The target is an ABM domain-containing protein from Alteromonadales.

Target sequence: MQVLELVTFKAKAGTSHEKIIELNELVMEKVKEFQGFIYRSLCYQSTNQSWIDVVYWQDEASAKLAQEQFMQSEVCQQLMSVIDVESTQLQHADILLSSCTQESEQSG

Starting nanobody, numbered sequentially along the chain: EVQLVESGGGLVQAGGSLRLFCAASGFDPEGSVTAWLRQAPGKRREWVALISSDGSATYADSVKDRFTISRDNAKNTVSLQMNSLKPEDTAIYFCARFDRFSPSLWGQGTQVTVSS

Structure prediction before any mutation:
Amino acid sequence: MQVLELVTFKAKAGTSHEKIIELNELVMEKVKEFQGFIYRSLCYQSTNQSWIDVVYWQDEASAKLAQEQFMQSEVCQQLMSVIDVESTQLQHADILLSSCTQESEQSG
Amino acid sequence: EVQLVESGGGLVQAGGSLRLFCAASGFDPEGSVTAWLRQAPGKRREWVALISSDGSATYADSVKDRFTISRDNAKNTVSLQMNSLKPEDTAIYFCARFDRFSPSLWGQGTQVTVSS
């Protein structure tokens, strides 16, 4: 079952949008190489000053492995230094319908 | 029951040293990412040091070269050696397990006070 990974966070006071985007461009290049990666969008919600990172994985196992690999990366550590770690929220959900590339099944 | 319990906090003079310990029970910290965070008065918790599942360590710029994080897998503990302490290091120090980029388990915290 394909999985949505939804992460929300706020930046530390004094951290620029440019810095968050710059680091997340490096995250994008890393995450695209992980097994099971399907899709990612980084969004910003100006009304409550929150960042929203939306990632699709082929299955729960891929998402878990990617997390372990990402947490070992230097770019993850750089992000942790500029975000409000207490504000970070993580959710997972099964993807039931998506217009992004999903593997077809035989149920045709 | 899954827990993290910090110990080793106290009062120390500026320039002194202190060692904190984080004891894990109910899970194996060897396969996890563990971090030390701190909360200074009136501030939110901020990251201080992190040890990855492979044993790699990383530090916030404010403590680099003064603090050392390490893991003792036989005792299921993660420790933070703090040297050359400054008054601005005064805070409640928390250890946390990170799952999926997010802290998933917090300890109760241990107070470190650095007097000038």

All structures and effects on binding described here are presumably reasonable guesses from a prediction model, and none was measured.

The first variant, D54G/T58E, changed CDR2 of the starting nanobody, which served as the baseline. D54 had grazed target Q72, and T58 had rested against target Q77. Predicted affinity decreased. No reliable pose emerged, so the new contacts were unknown, though a negative charge may have been unwelcome at position 58.

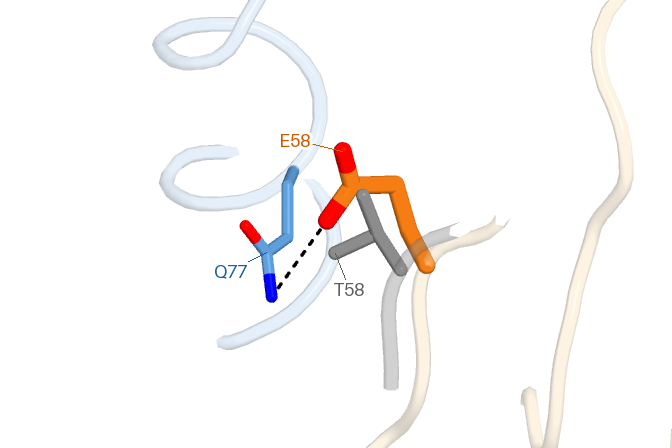
T58E near target Q77, with the old side chain in gray, the new one in orange and target residues in blue. The close-ups each come from a single predicted structure, whose polar contacts are dashed; only those that persist from model to model count as bonds in the text.

D99T/F101A/P103L altered CDR3. F101 had nestled among target F70, C76, L79, I83 and T88, while D99 had brushed target Q67 and L90, and P103 target V85. The changes were predicted to weaken binding greatly, and the variant could not be placed with confidence. Alanine would leave a largely hydrophobic pocket unfilled, although the other changes may also have mattered.

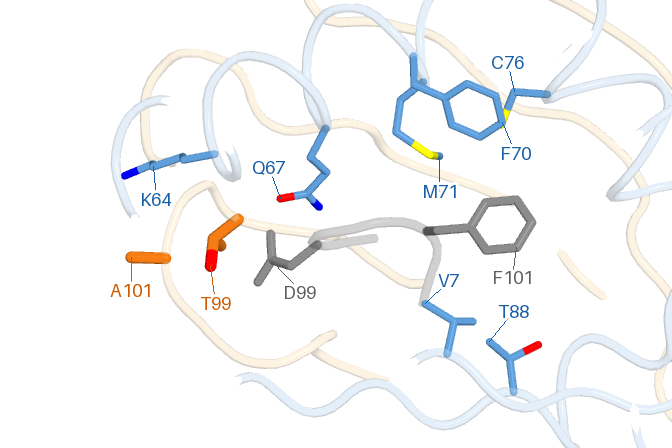
F101A and D99T laid onto the baseline's pose, near target F70, M71, C76 and T88.

In S52R/S102N, the CDR2 serine had lain against target Q72 and the CDR3 serine against target T88 and L90. Predicted affinity was lower, with no dependable pose. Both replacements were larger and may have crowded close-fitting positions.

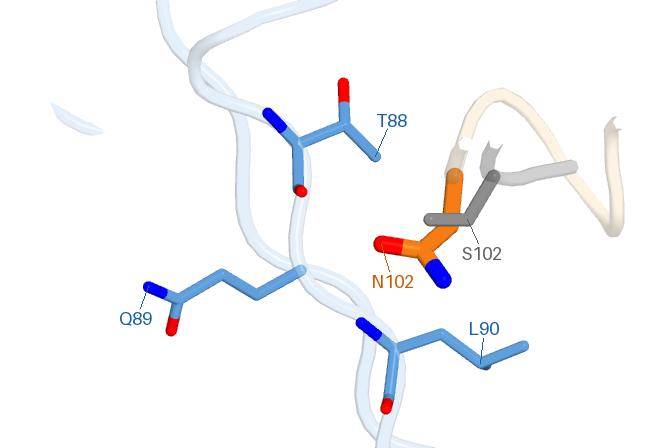
S102N beside target T88, Q89 and L90.

R100Q/P103L replaced an arginine that had formed a salt bridge with target E5 and leaned on target Q67 and L90, along with the proline near target V85. Predicted affinity fell sharply, and the pose was uncertain. The arginine's loss could not be singled out, since P103L had now appeared in two large declines. Proline restricts the backbone and may have held CDR3 in shape.

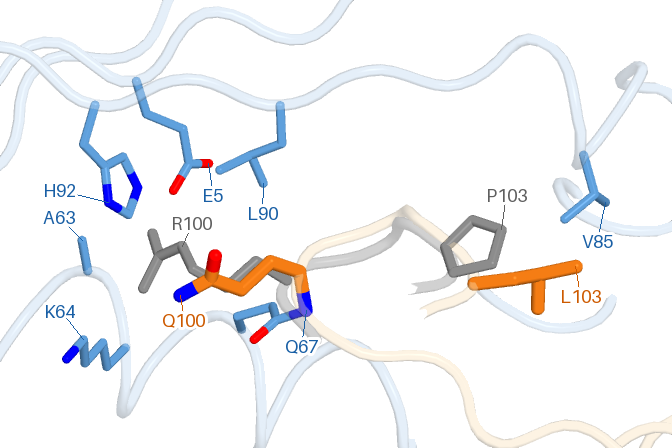
R100Q and P103L with target E5, Q67, V85 and L90.

Next came L50R/S53N/R100W. In CDR2, L50 had touched target M80 and S53 had lacked a steady partner, while R100 had paired with target E5. This combination was predicted to weaken binding and gave no trustworthy pose. A charge beside methionine or a bulky tryptophan in CDR3 could each have fitted poorly.

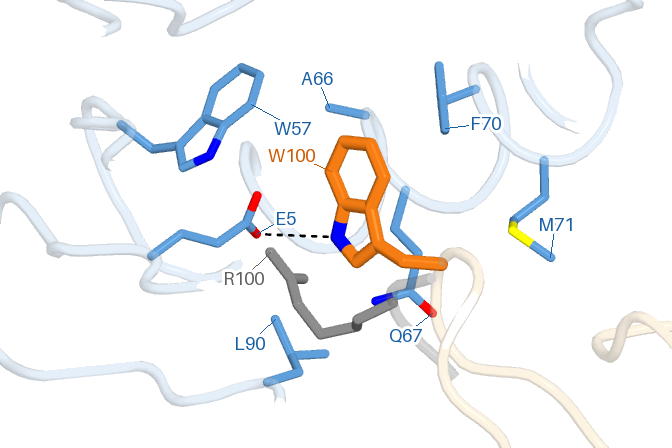
R100W near target E5, Q67, F70 and L90.

F101N/S102E changed the phenylalanine in the target's F70 pocket and the serine against target T88 and L90. Predicted affinity was much lower, and the binder's placement was unresolved. Polar and charged groups are costly to bury, which probably made them poor partners for this mostly nonpolar surface.

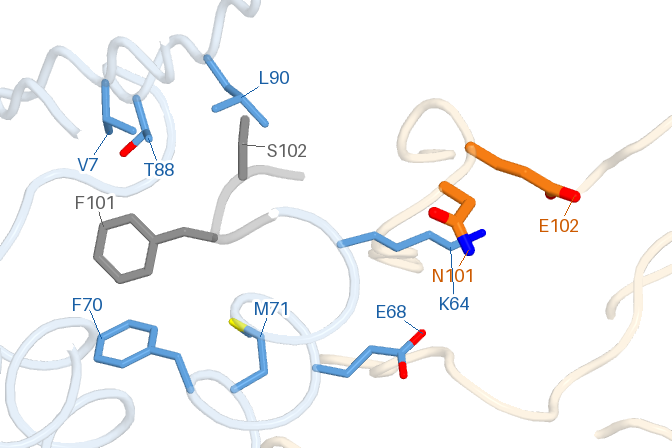
F101N and S102E laid onto the baseline's pose, near target V7, F70, T88 and L90.

S52V/T58N/F101I revisited the residues that had touched target Q72, Q77 and the F70 pocket, respectively. Predicted affinity increased greatly, and this variant became the baseline. V52 lay against target M71 and Q72. N58 also met Q72 and hydrogen-bonded to the target backbone at M71 and S73, while the backbone of binder S53 gained a hydrogen bond to target E68. I101 sat against target V7, F70 and T88. CDR2 thus seemed better anchored to the target's helix while position 101 stayed hydrophobic, but the credit could not be divided among the changes.

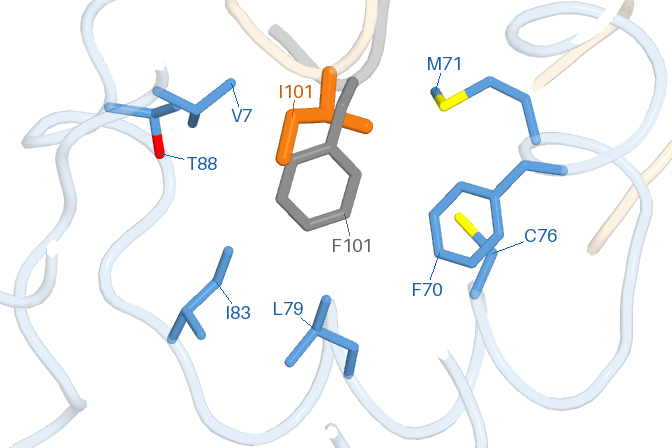
F101I among target V7, F70, M71, C76, L79, I83 and T88.

S53P/R100G followed. S53 had hydrogen-bonded to target E68. R100 had kept its salt bridge to target E5, touched target L90 and made a backbone hydrogen bond to target Q67. The pair was predicted to strengthen binding and was carried forward. P53 rested on E68, and G100 only skimmed Q67, M71 and L90. Binder W106 gained contact with target E86, while binder F98 left target M71. The contacts did not readily explain the gain. Proline may have stiffened CDR2, or glycine may have let CDR3 settle, and the salt bridge proved dispensable in this setting.

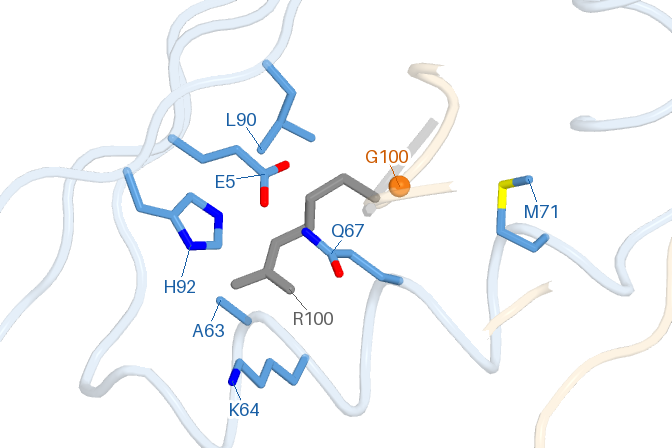
R100G near target E5, Q67, M71 and L90.

In S56L/F98L/I101M, S56 of CDR2 had hydrogen-bonded to target Q72, and F98 of CDR3 had covered target M80 and V85. I101 by then touched target V7, F70, M71, M80 and T88. Predicted affinity was essentially unchanged, and the baseline stayed. L56 met Q72 without the hydrogen bond, L98 only grazed M71 and M80, and binder S102 lost target L90. M101 reached target F70, M71, L79, M80 and I83. The pocket apparently accepted another sizeable aliphatic side chain, though gains and losses may have cancelled.

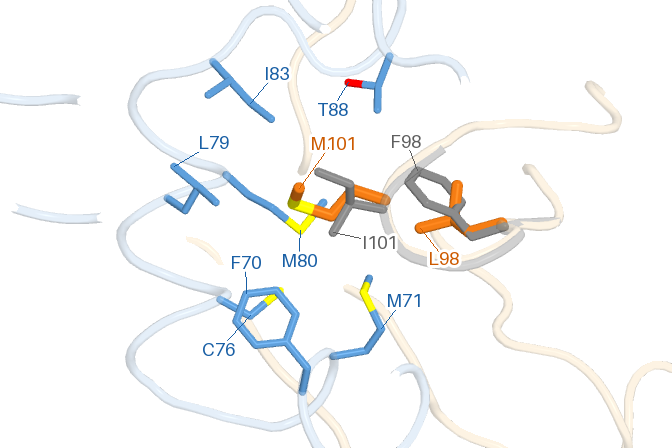
I101M and F98L with target F70, M71, L79, M80 and I83.

Y59R/I101F replaced a CDR2 tyrosine that had brushed target Q77 and returned phenylalanine to the pocket occupied by I101. Predicted affinity decreased. R59 remained marginal, while F101 touched target V7, Q67, F70, M71 and L90 but not M80 or T88. Binder F98 regained target M71, but binder V33 lost it and S102 lost target L90. The rigid ring may have displaced its neighbors, although Y59R could also have contributed.

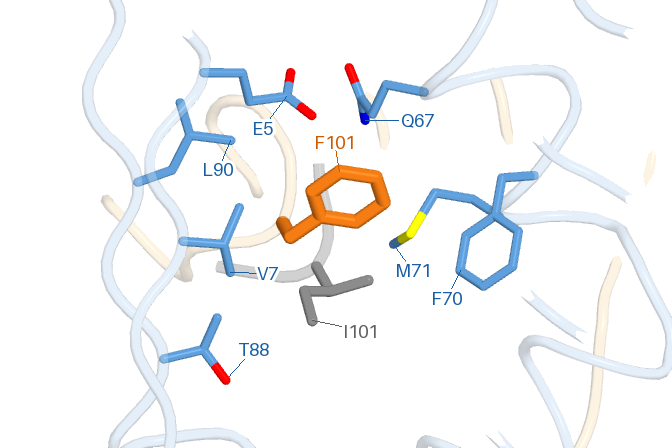
I101F near target V7, Q67, F70, M71 and L90.

N58D/F98H changed the asparagine bonded to the target backbone at M71 and S73, and the phenylalanine on target M80 and V85. Binding was predicted to weaken substantially, and no convincing pose was found. Aspartate cannot donate hydrogen bonds to backbone carbonyls as asparagine can, and histidine is more polar than phenylalanine, so either could have been costly.

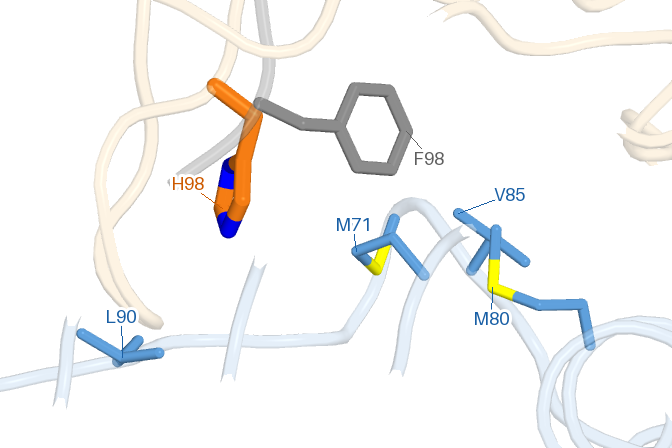
F98H laid onto the baseline's pose, near target M71, M80, V85 and L90.

V33I/Y59I/S102G spanned all three CDRs. V33 had touched target M71, and Y59 had grazed target Q77. S102 had lain along target T88, Q89 and L90, hydrogen-bonding to the T88 backbone. Predicted affinity was lower. I33 and I59 kept similar contacts, and binder F98 picked up M71, but G102 hardly reached T88. In the binder's framework, L37 lost target V85 and R44 fitted less closely against target D84 and E86. Removing the side chain at 102 may have loosened this edge of the interface.

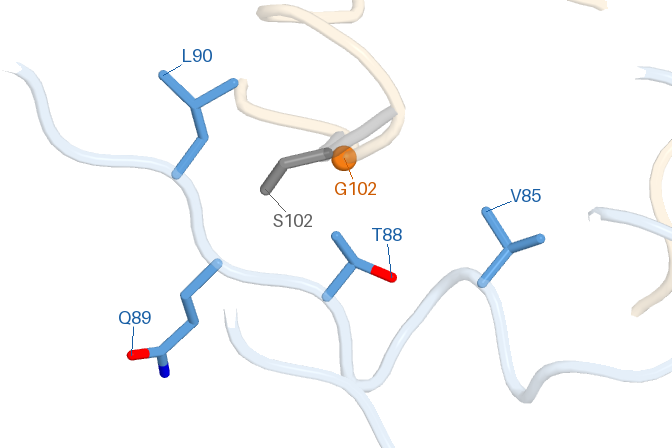
S102G with target V85, T88, Q89 and L90.

N58K/Y59H again replaced the backbone-bonding asparagine and its neighbor near target Q77. The changes were predicted to weaken binding. K58 lay on target Q72 and Q77 without the backbone hydrogen bonds, and H59 remained peripheral. Binder S56, D61 and W106 also lost interactions with target Q72, Q77 and E86, respectively. Lysine was probably too long to reproduce the amide's geometry.

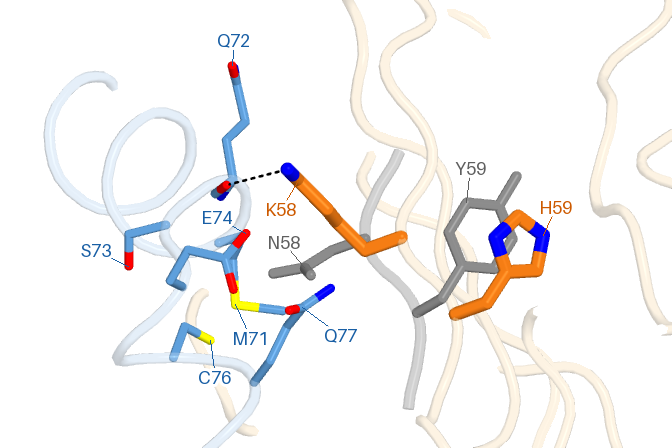
N58K and Y59H near target M71, Q72, S73 and Q77.

S56R/N58D/I101V altered both CDR2 residues that had hydrogen-bonded around target Q72, together with the isoleucine in the pocket. Predicted affinity dropped steeply, leaving no reliable pose. This second large decline involving N58D cast suspicion on the aspartate, although arginine may have crowded Q72 and valine may have underfilled the pocket.

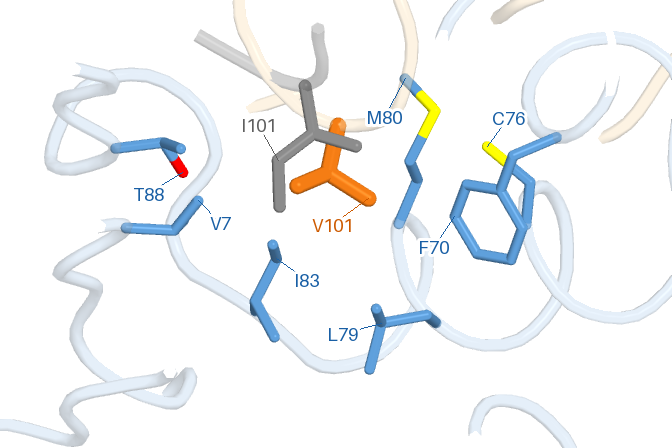
I101V among target V7, F70, L79, M80, I83 and T88.

In Y59F/P103H, both original residues had made only light contact, Y59 with target Q77 and P103 with target V85, E86 and T88. Predicted affinity was far lower. F59 still grazed Q77, while H103 hydrogen-bonded to T88 and the V85 backbone and leaned on E86. Binder I101 and S102 gained hydrogen bonds to target T88 and L90, respectively, and W106 lost E86. These mostly richer contacts did not explain the decline. As with P103L, the cost may have lain in losing proline's hold on the loop.

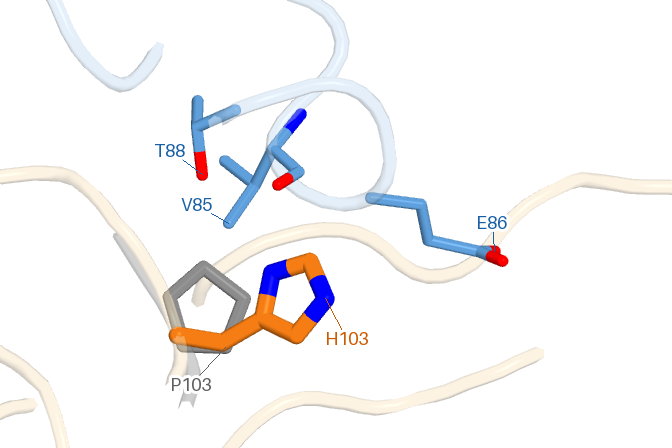
P103H beside target V85, E86 and T88.

F98M/S102A changed the ring on target M80 and V85 and the serine bonded to the backbone of target T88. Predicted affinity increased, and the variant became the baseline. M98 touched M80 and V85 only lightly, while A102 kept contact with target T88, Q89 and L90 without the hydrogen bond. Alanine may have preserved the fit while avoiding a buried hydroxyl, and flexible methionine may have eased crowding, but neither was tested alone.

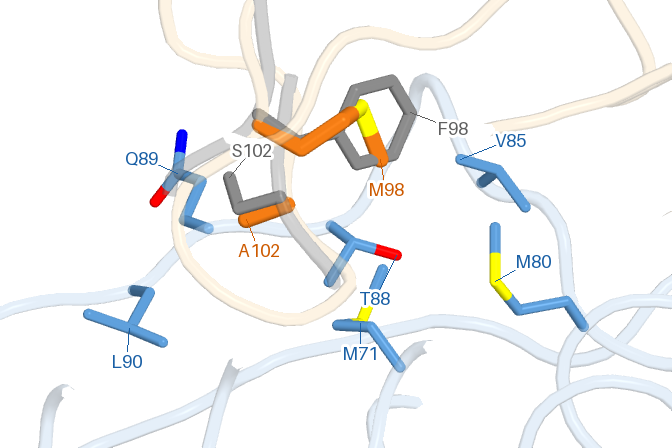
S102A and F98M with target M80, V85, T88, Q89 and L90.

This was the best design overall, carrying S52V/S53P/T58N/F98M/R100G/F101I/S102A. Its interface was modelled with confidence, and its predicted affinity was much higher than that of the starting nanobody.

Final sequence: EVQLVESGGGLVQAGGSLRLFCAASGFDPEGSVTAWLRQAPGKRREWVALIVPDGSANYADSVKDRFTISRDNAKNTVSLQMNSLKPEDTAIYFCARMDGIAPSLWGQGTQVTVSS

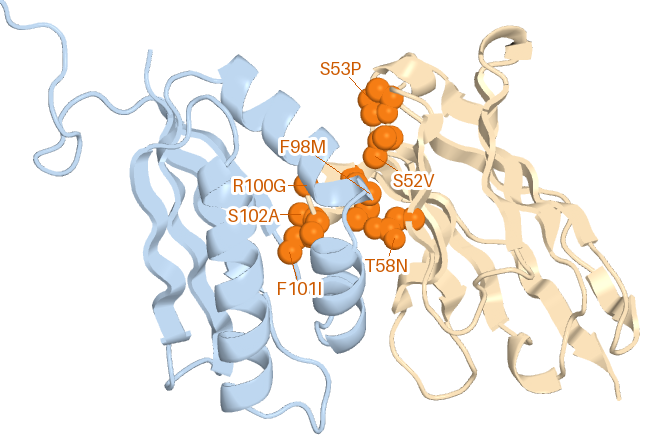
The final complex, with the target in pale blue, the binder in pale orange and side chains that differ from the start as orange spheres.

For this target, the predictions favored a sizeable aliphatic residue at binder position 101, facing target V7, M71, M80 and T88. Around it they favored a nonpolar residue at 98, glycine at 100, alanine at 102 against target T88 to L90, and proline at 103. In CDR2, they favored asparagine at 58 to bond with the target backbone at M71 and S73, with compact V52 and P53 against target Q72 and E68. The framework, never varied, supplied salt bridges from R44 and R45 to target D84 and E86 and from E46 to target K12, while W47 covered target M80.

The predictions disfavored variants with charge at 58, a small or polar residue at 101, glycine or a larger polar residue at 102, or any tested replacement of Y59 or P103. Since changes always came in groups, these preferences remained inferences.